# Recognizing a surface of strands and loops on tellurite methyltransferase

This site on an alphaproteobacterial tellurite methyltransferase poses a problem of mixed chemistry. Proline and phenylalanine rings lie alongside positive charges and exposed backbone, so a binder must cover nonpolar surface while replacing the hydrogen bonds that polar groups would otherwise make with water. The binder here is a 78-residue miniprotein. All structures and outcomes are computed rather than measured, and each change in binding reflects how a prediction model rates the variant's interface.

Target sequence: MTEALPYRSTPVFDQDTLPAALRTRHNTKAGVWGVIRVLEGELKLTYLAPPSELLLTPATPGLIEPQQPHFVTPMGKVAMRVDFYDQPLPLLRSLPPSPEQVEGSKNP

Starting binder: MSEKEMLESYLELLNKGDYSIVELLAIPTLALQIAKKRGKTLEEGAGFSRKEFERMAKNPEKYPEKMKEWLKKELKLQ

The binder's first helix lies along target residues Arg8 to Pro11, the following loop meets target Lys29, and the second helix covers a patch that includes target Pro11, Phe13, Pro19 and Phe84. Each trial is compared with the parent, the best design so far. Substituted residues always belong to the binder.

## The second helix at the ring-rich patch

Trial 1 changes threonine 29 to isoleucine, and predicted binding is essentially unchanged. Isoleucine keeps the contacts with target Pro11 and Phe13 and adds Thr17, while binder Ala26 loses target Thr10. Gain and loss may cancel, and the parent stays.

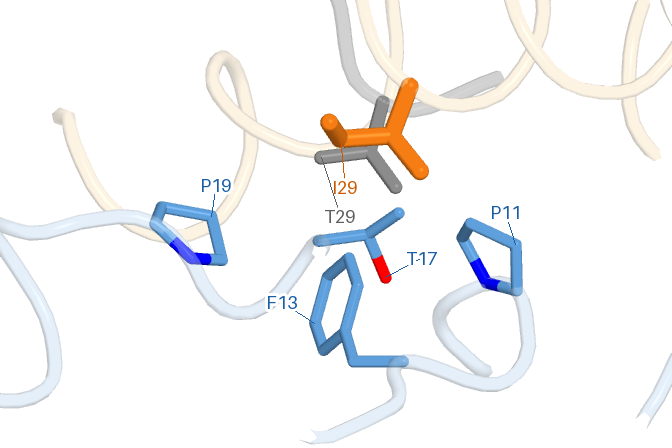
Threonine 29 to isoleucine, with the old side chain gray, the new one orange, and target Pro11, Phe13, Thr17 and Pro19 blue. Here and below, any dashes link polar atoms that lie close in one sampled model; only those that persist from model to model count as bonds in the text.

In trial 2, leucine 25 to phenylalanine is predicted to bind better. Leucine rests on target Pro19, whereas the broader ring also reaches Ala21, probably covering more nonpolar surface. Phe25 is carried forward.

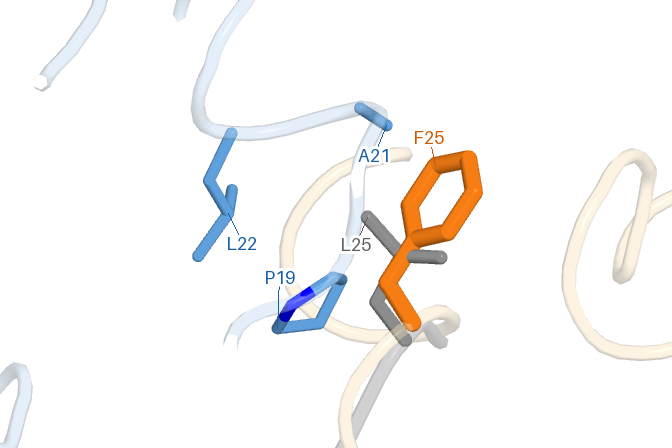
Leucine 25 to phenylalanine, beside target Pro19, Ala21 and Leu22.

## The connecting loop and the first helix

Serine 20 to arginine, trial 3, is expected to hurt. In the parent this loop serine sits against target Thr28, but the variant has no reliably modelled position on the target. A long cation may be unwelcome near target Lys29.

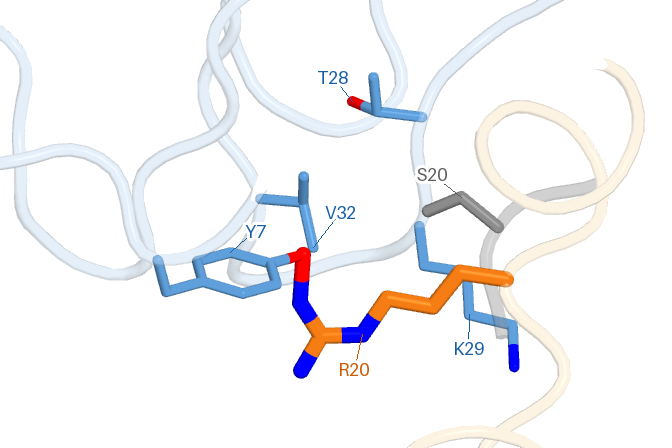
Serine 20 to arginine, with target Tyr7, Thr28, Lys29 and Val32.

Trial 4 changes serine 9 to histidine, and predicted affinity falls sharply. From the first helix, serine hydrogen-bonds to target Arg8 through both backbone and hydroxyl. The variant's placement is uncertain, but a ring plausibly cannot fit such a close arrangement.

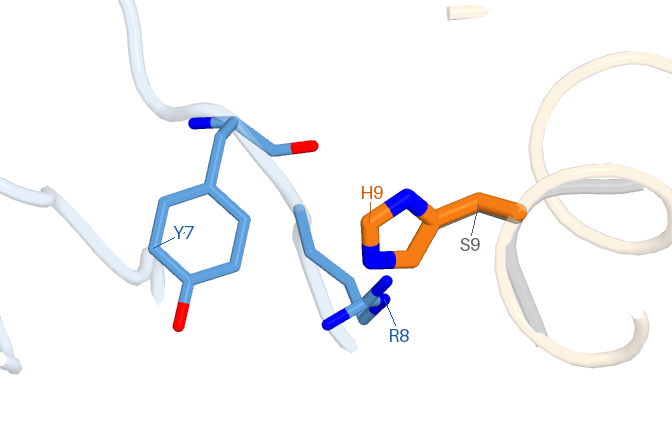
Serine 9 to histidine, overlaid on the parent's pose near target Tyr7 and Arg8.

## Along the target's prolines

With leucine 30 to asparagine in trial 5, predicted binding is far weaker. Leucine, on the second helix, covers target Pro11, and no dependable complex emerges without it. A shorter, polar amide is probably a poor partner for proline's hydrocarbon ring.

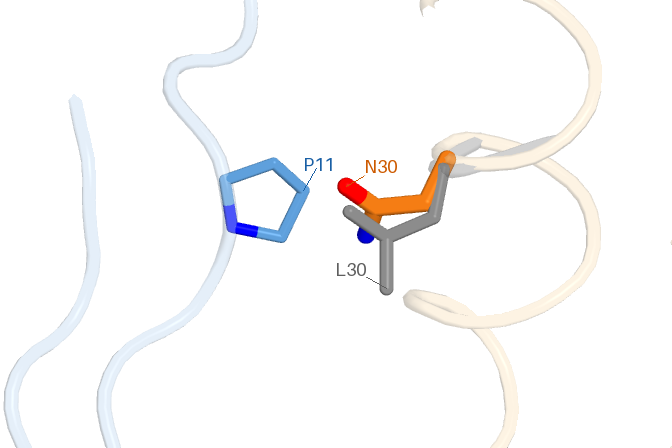
Leucine 30 to asparagine, overlaid on the parent's pose at target Pro11.

Trial 6, threonine 29 to valine, is predicted to be helpful. Both residues touch target Pro11 and Phe13, so the contacts alone do not explain the gain. Exchanging a hydroxyl for a methyl may suit these rings without adding isoleucine's bulk. Val29 joins the parent.

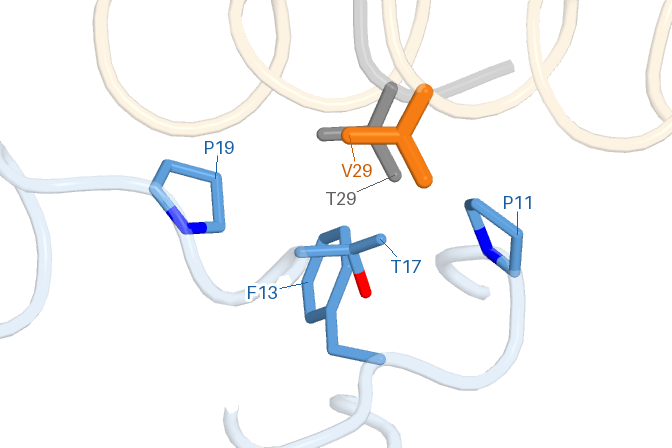
Threonine 29 to valine, facing target Pro11, Phe13, Thr17 and Pro19.

Trial 7 combines leucine 13 to alanine with phenylalanine 25 to glutamate, and predicted affinity rises. Ala13, in the first helix, gives up most of leucine's contact with target Arg8. Glu25 still lies against target Pro19 and Ala21 and adds hydrogen bonds to the backbone of Ala20 and Ala21.

Elsewhere, binder Ile21 gains target Ala21 and binder Val29 gains target Thr17. Binder Asp18 and Ser20 lose hydrogen bonds to target Lys29, and binder Val22 leaves target His26. The new backbone bonds may outweigh these losses, although neither substitution is tested alone. Both are retained.

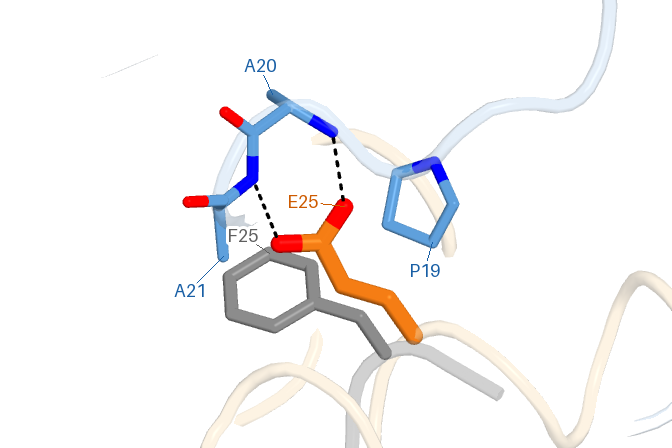
Phenylalanine 25 to glutamate, beside target Pro19, Ala20 and Ala21.

## The target segment from Arg8 to Val12

Methionine 6 to serine, trial 8, is predicted to be very harmful. Methionine extends from the first helix onto target Ser9 and Pro11, while the variant cannot be placed with confidence. Serine is presumably too short and polar to provide that cover.

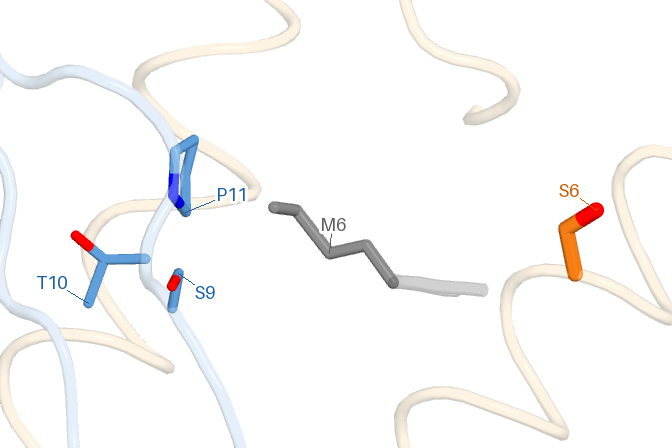
Methionine 6 to serine, overlaid on the parent's pose by target Ser9, Thr10 and Pro11.

In trial 9, glutamine 33 to tyrosine is predicted to bind worse. Glutamine, on the second helix, hydrogen-bonds to the backbone of target Val12. Tyrosine keeps such a bond and adds packing against target Pro11 and Val12, so the contacts leave the decline unexplained.

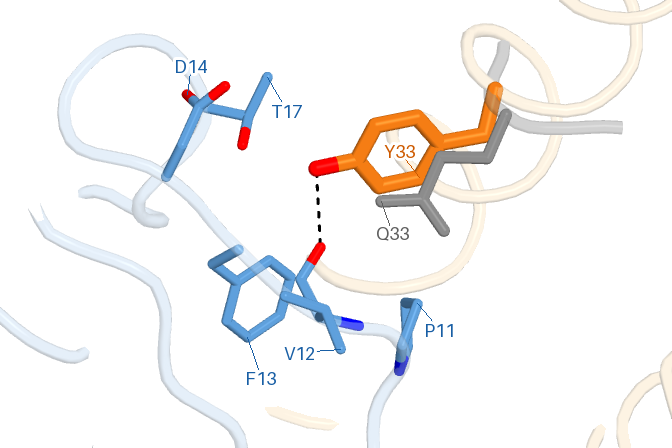
Glutamine 33 to tyrosine, with target Pro11 through Asp14 and Thr17.

Trial 10 changes tyrosine 10 to leucine, and predicted binding is much weaker. The first-helix tyrosine lies against target Arg8 and hydrogen-bonds to the backbone of target Ser9. Leucine only grazes Arg8 and has no hydroxyl, so it appears to fail in both roles.

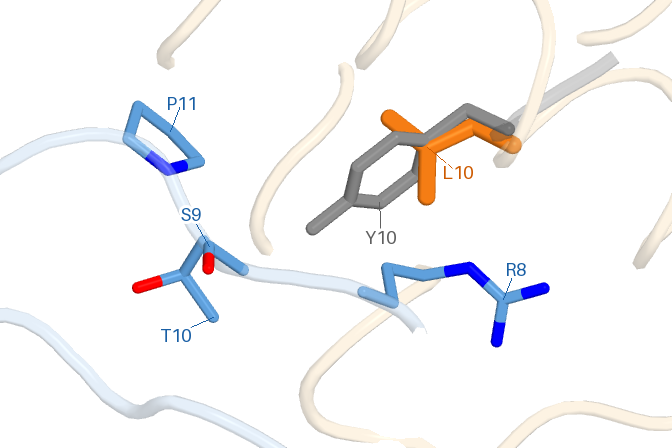
Tyrosine 10 to leucine, opposite target Arg8 through Pro11.

## The face of the second helix

Trial 11 joins methionine 1 to glutamine, glutamate 25 to glutamine and valine 29 to isoleucine, a set that is expected to help. Residue 1 scarcely meets the target in either form. Gln25 preserves glutamate's packing and backbone hydrogen bonds, suggesting that these need no charge, and Ile29 touches target Phe13 and Thr17 as the parent's valine does. The contacts identify no source for the gain, and all three substitutions pass into the parent.

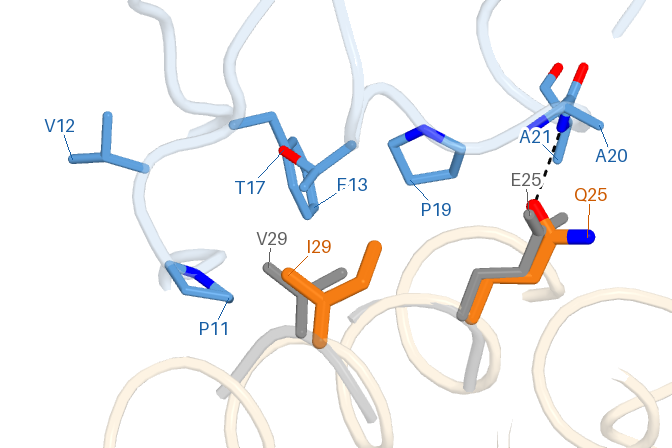
Glutamate 25 to glutamine and valine 29 to isoleucine, near target Phe13, Thr17 and Pro19 through Ala21.

With isoleucine 29 to phenylalanine in trial 12, predicted affinity falls steeply. The ring retains target Phe13 and Thr17 and reaches Pro19, but binder Ala26 loses target Pro11 and Phe13. The larger residue may prop the helix away from the surface.

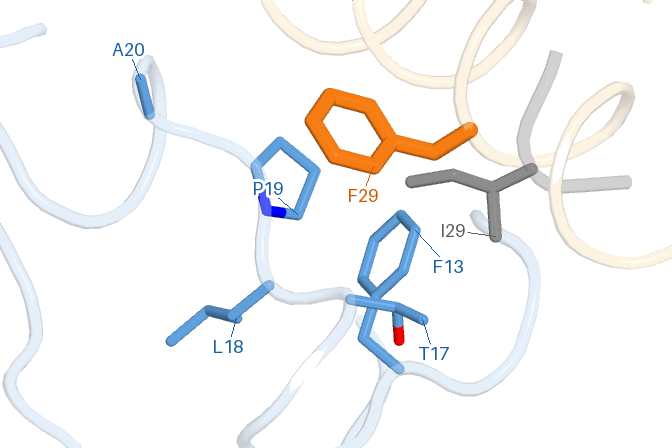
Isoleucine 29 to phenylalanine, with target Phe13 and Thr17 through Ala20.

Glutamine 33 to tryptophan, trial 13, is predicted to be harmful. The hydrogen bond to target Val12 disappears, leaving only a glancing contact. Since tyrosine keeps that bond and also fares worse, the shared difficulty may be a rigid, bulky ring.

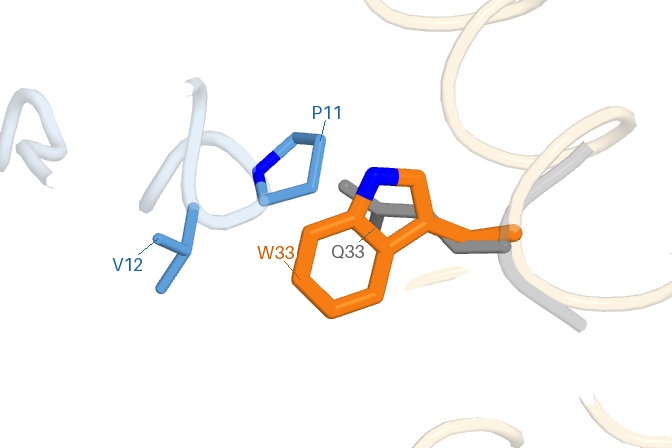
Glutamine 33 to tryptophan, beside target Pro11 and Val12.

## The salt bridges and the periphery

Trial 14 pairs aspartate 18 to tryptophan with alanine 26 to methionine, and the variant is predicted to bind far worse. In the parent, loop residue Asp18 forms a salt bridge with target Lys29, and Ala26 fits against target Pro11 and Phe13. The variant has no trustworthy docking arrangement. Lost charge pairing, crowding under the helix, or both could be responsible.

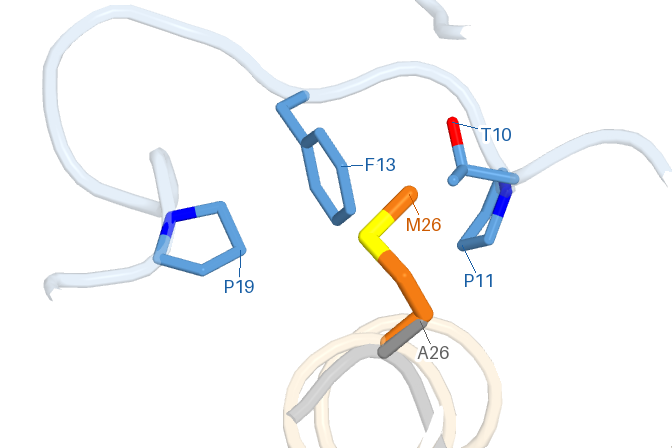
Alanine 26 to methionine, overlaid on the parent's pose by target Thr10, Pro11, Phe13 and Pro19.

In trial 15, proline 64 to isoleucine makes predicted binding stronger. Neither residue has a lasting contact with the target from this position in the fifth helix, so the interface offers no explanation. Replacing proline may steady the helix by restoring a backbone hydrogen-bond donor. Ile64 is kept.

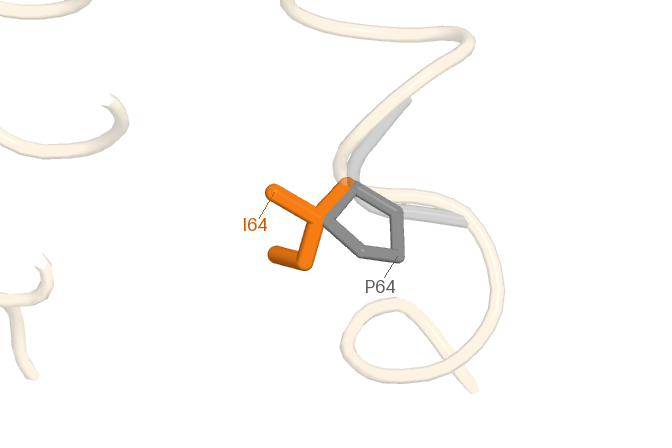
Proline 64 to isoleucine, with no target residue near enough to draw.

Trial 16 changes glutamate 23 to tryptophan and glutamine 25 to methionine, which together are expected to hurt greatly. Binder Glu23 lies against target Arg8 and Phe84 and pairs with the arginine's charge, while binder Gln25 bonds to the backbone of target Ala20 and Ala21. The variant's position is unresolved. Both replacements remove polar partners, a likely cost that cannot be assigned to either alone.

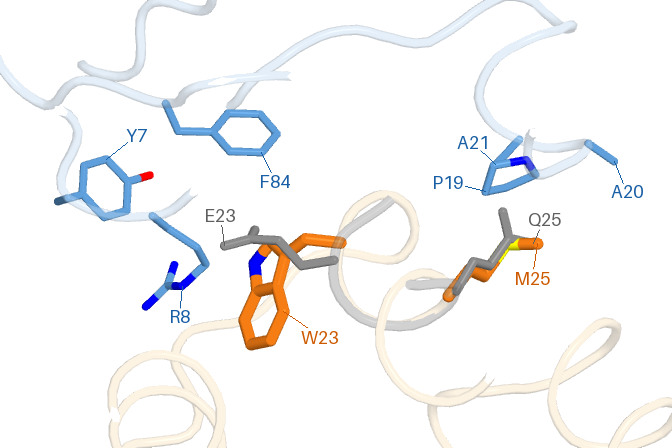
Glutamate 23 to tryptophan and glutamine 25 to methionine, with target Arg8, Pro19 through Ala21 and Phe84.

## Around target Pro11 and Lys29

Trial 17 combines methionine 6 to glutamine, tyrosine 19 to arginine and glutamine 33 to isoleucine, and predicted binding is far weaker. Gln6 trades packing on target Pro11 for a hydrogen bond to the backbone of target Ser9. Loop residue 19 loses its backbone hydrogen bond to target Lys29. Ile33 gives up the bond to target Val12 and, along with binder Ile29, picks up target Pro11. The new contacts apparently do not repay the old, though the individual effects remain unknown.

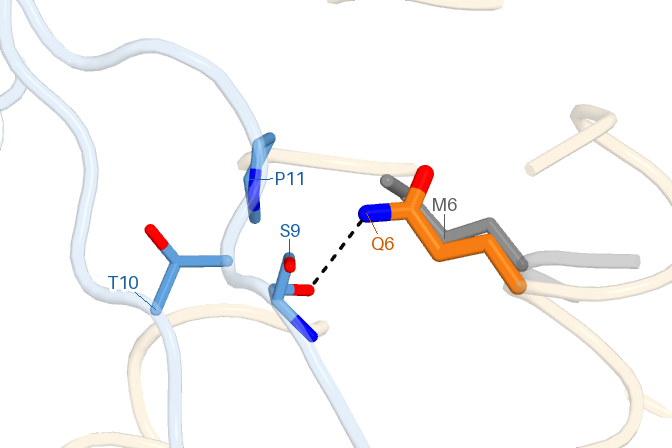
Methionine 6 to glutamine, near target Ser9, Thr10 and Pro11.

## The interface as a whole

The best design overall comes from trial 15 and is predicted to bind far better than the start, with a confidently modelled interface. It differs from the start by Gln1, Ala13, Gln25, Ile29 and Ile64.

Final binder: QSEKEMLESYLEALNKGDYSIVELQAIPILALQIAKKRGKTLEEGAGFSRKEFERMAKNPEKYIEKMKEWLKKELKLQ

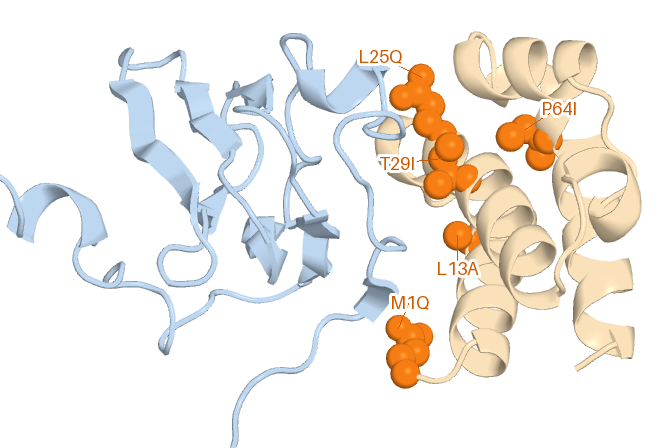
The final complex, with the target pale blue, the binder pale orange and side chains that differ from the start as orange spheres.

The predictions favor closely fitted nonpolar cover for target Pro11, Phe13 and Thr17: methionine at binder position 6, leucine at 30, valine or isoleucine at 29, and probably a small residue at 26. Around this patch they favor hydrogen bonds, from binder Ser9 to target Arg8 and from binder Tyr10, Gln25 (or Glu25) and Gln33 to the target backbone. Binder Asp18 and Glu23 complement target Lys29 and Arg8, although the case for keeping them rests on combined substitutions. Away from the site, isoleucine is preferred to proline at 64.

The predictions disfavor aromatic rings at binder positions 9, 29 and 33, short polar residues at 6 and 30, leucine at 10 and arginine at 20. On this surface, a side chain that touches more of the target does not necessarily raise predicted affinity, and its fit with neighboring contacts appears to matter more than its reach.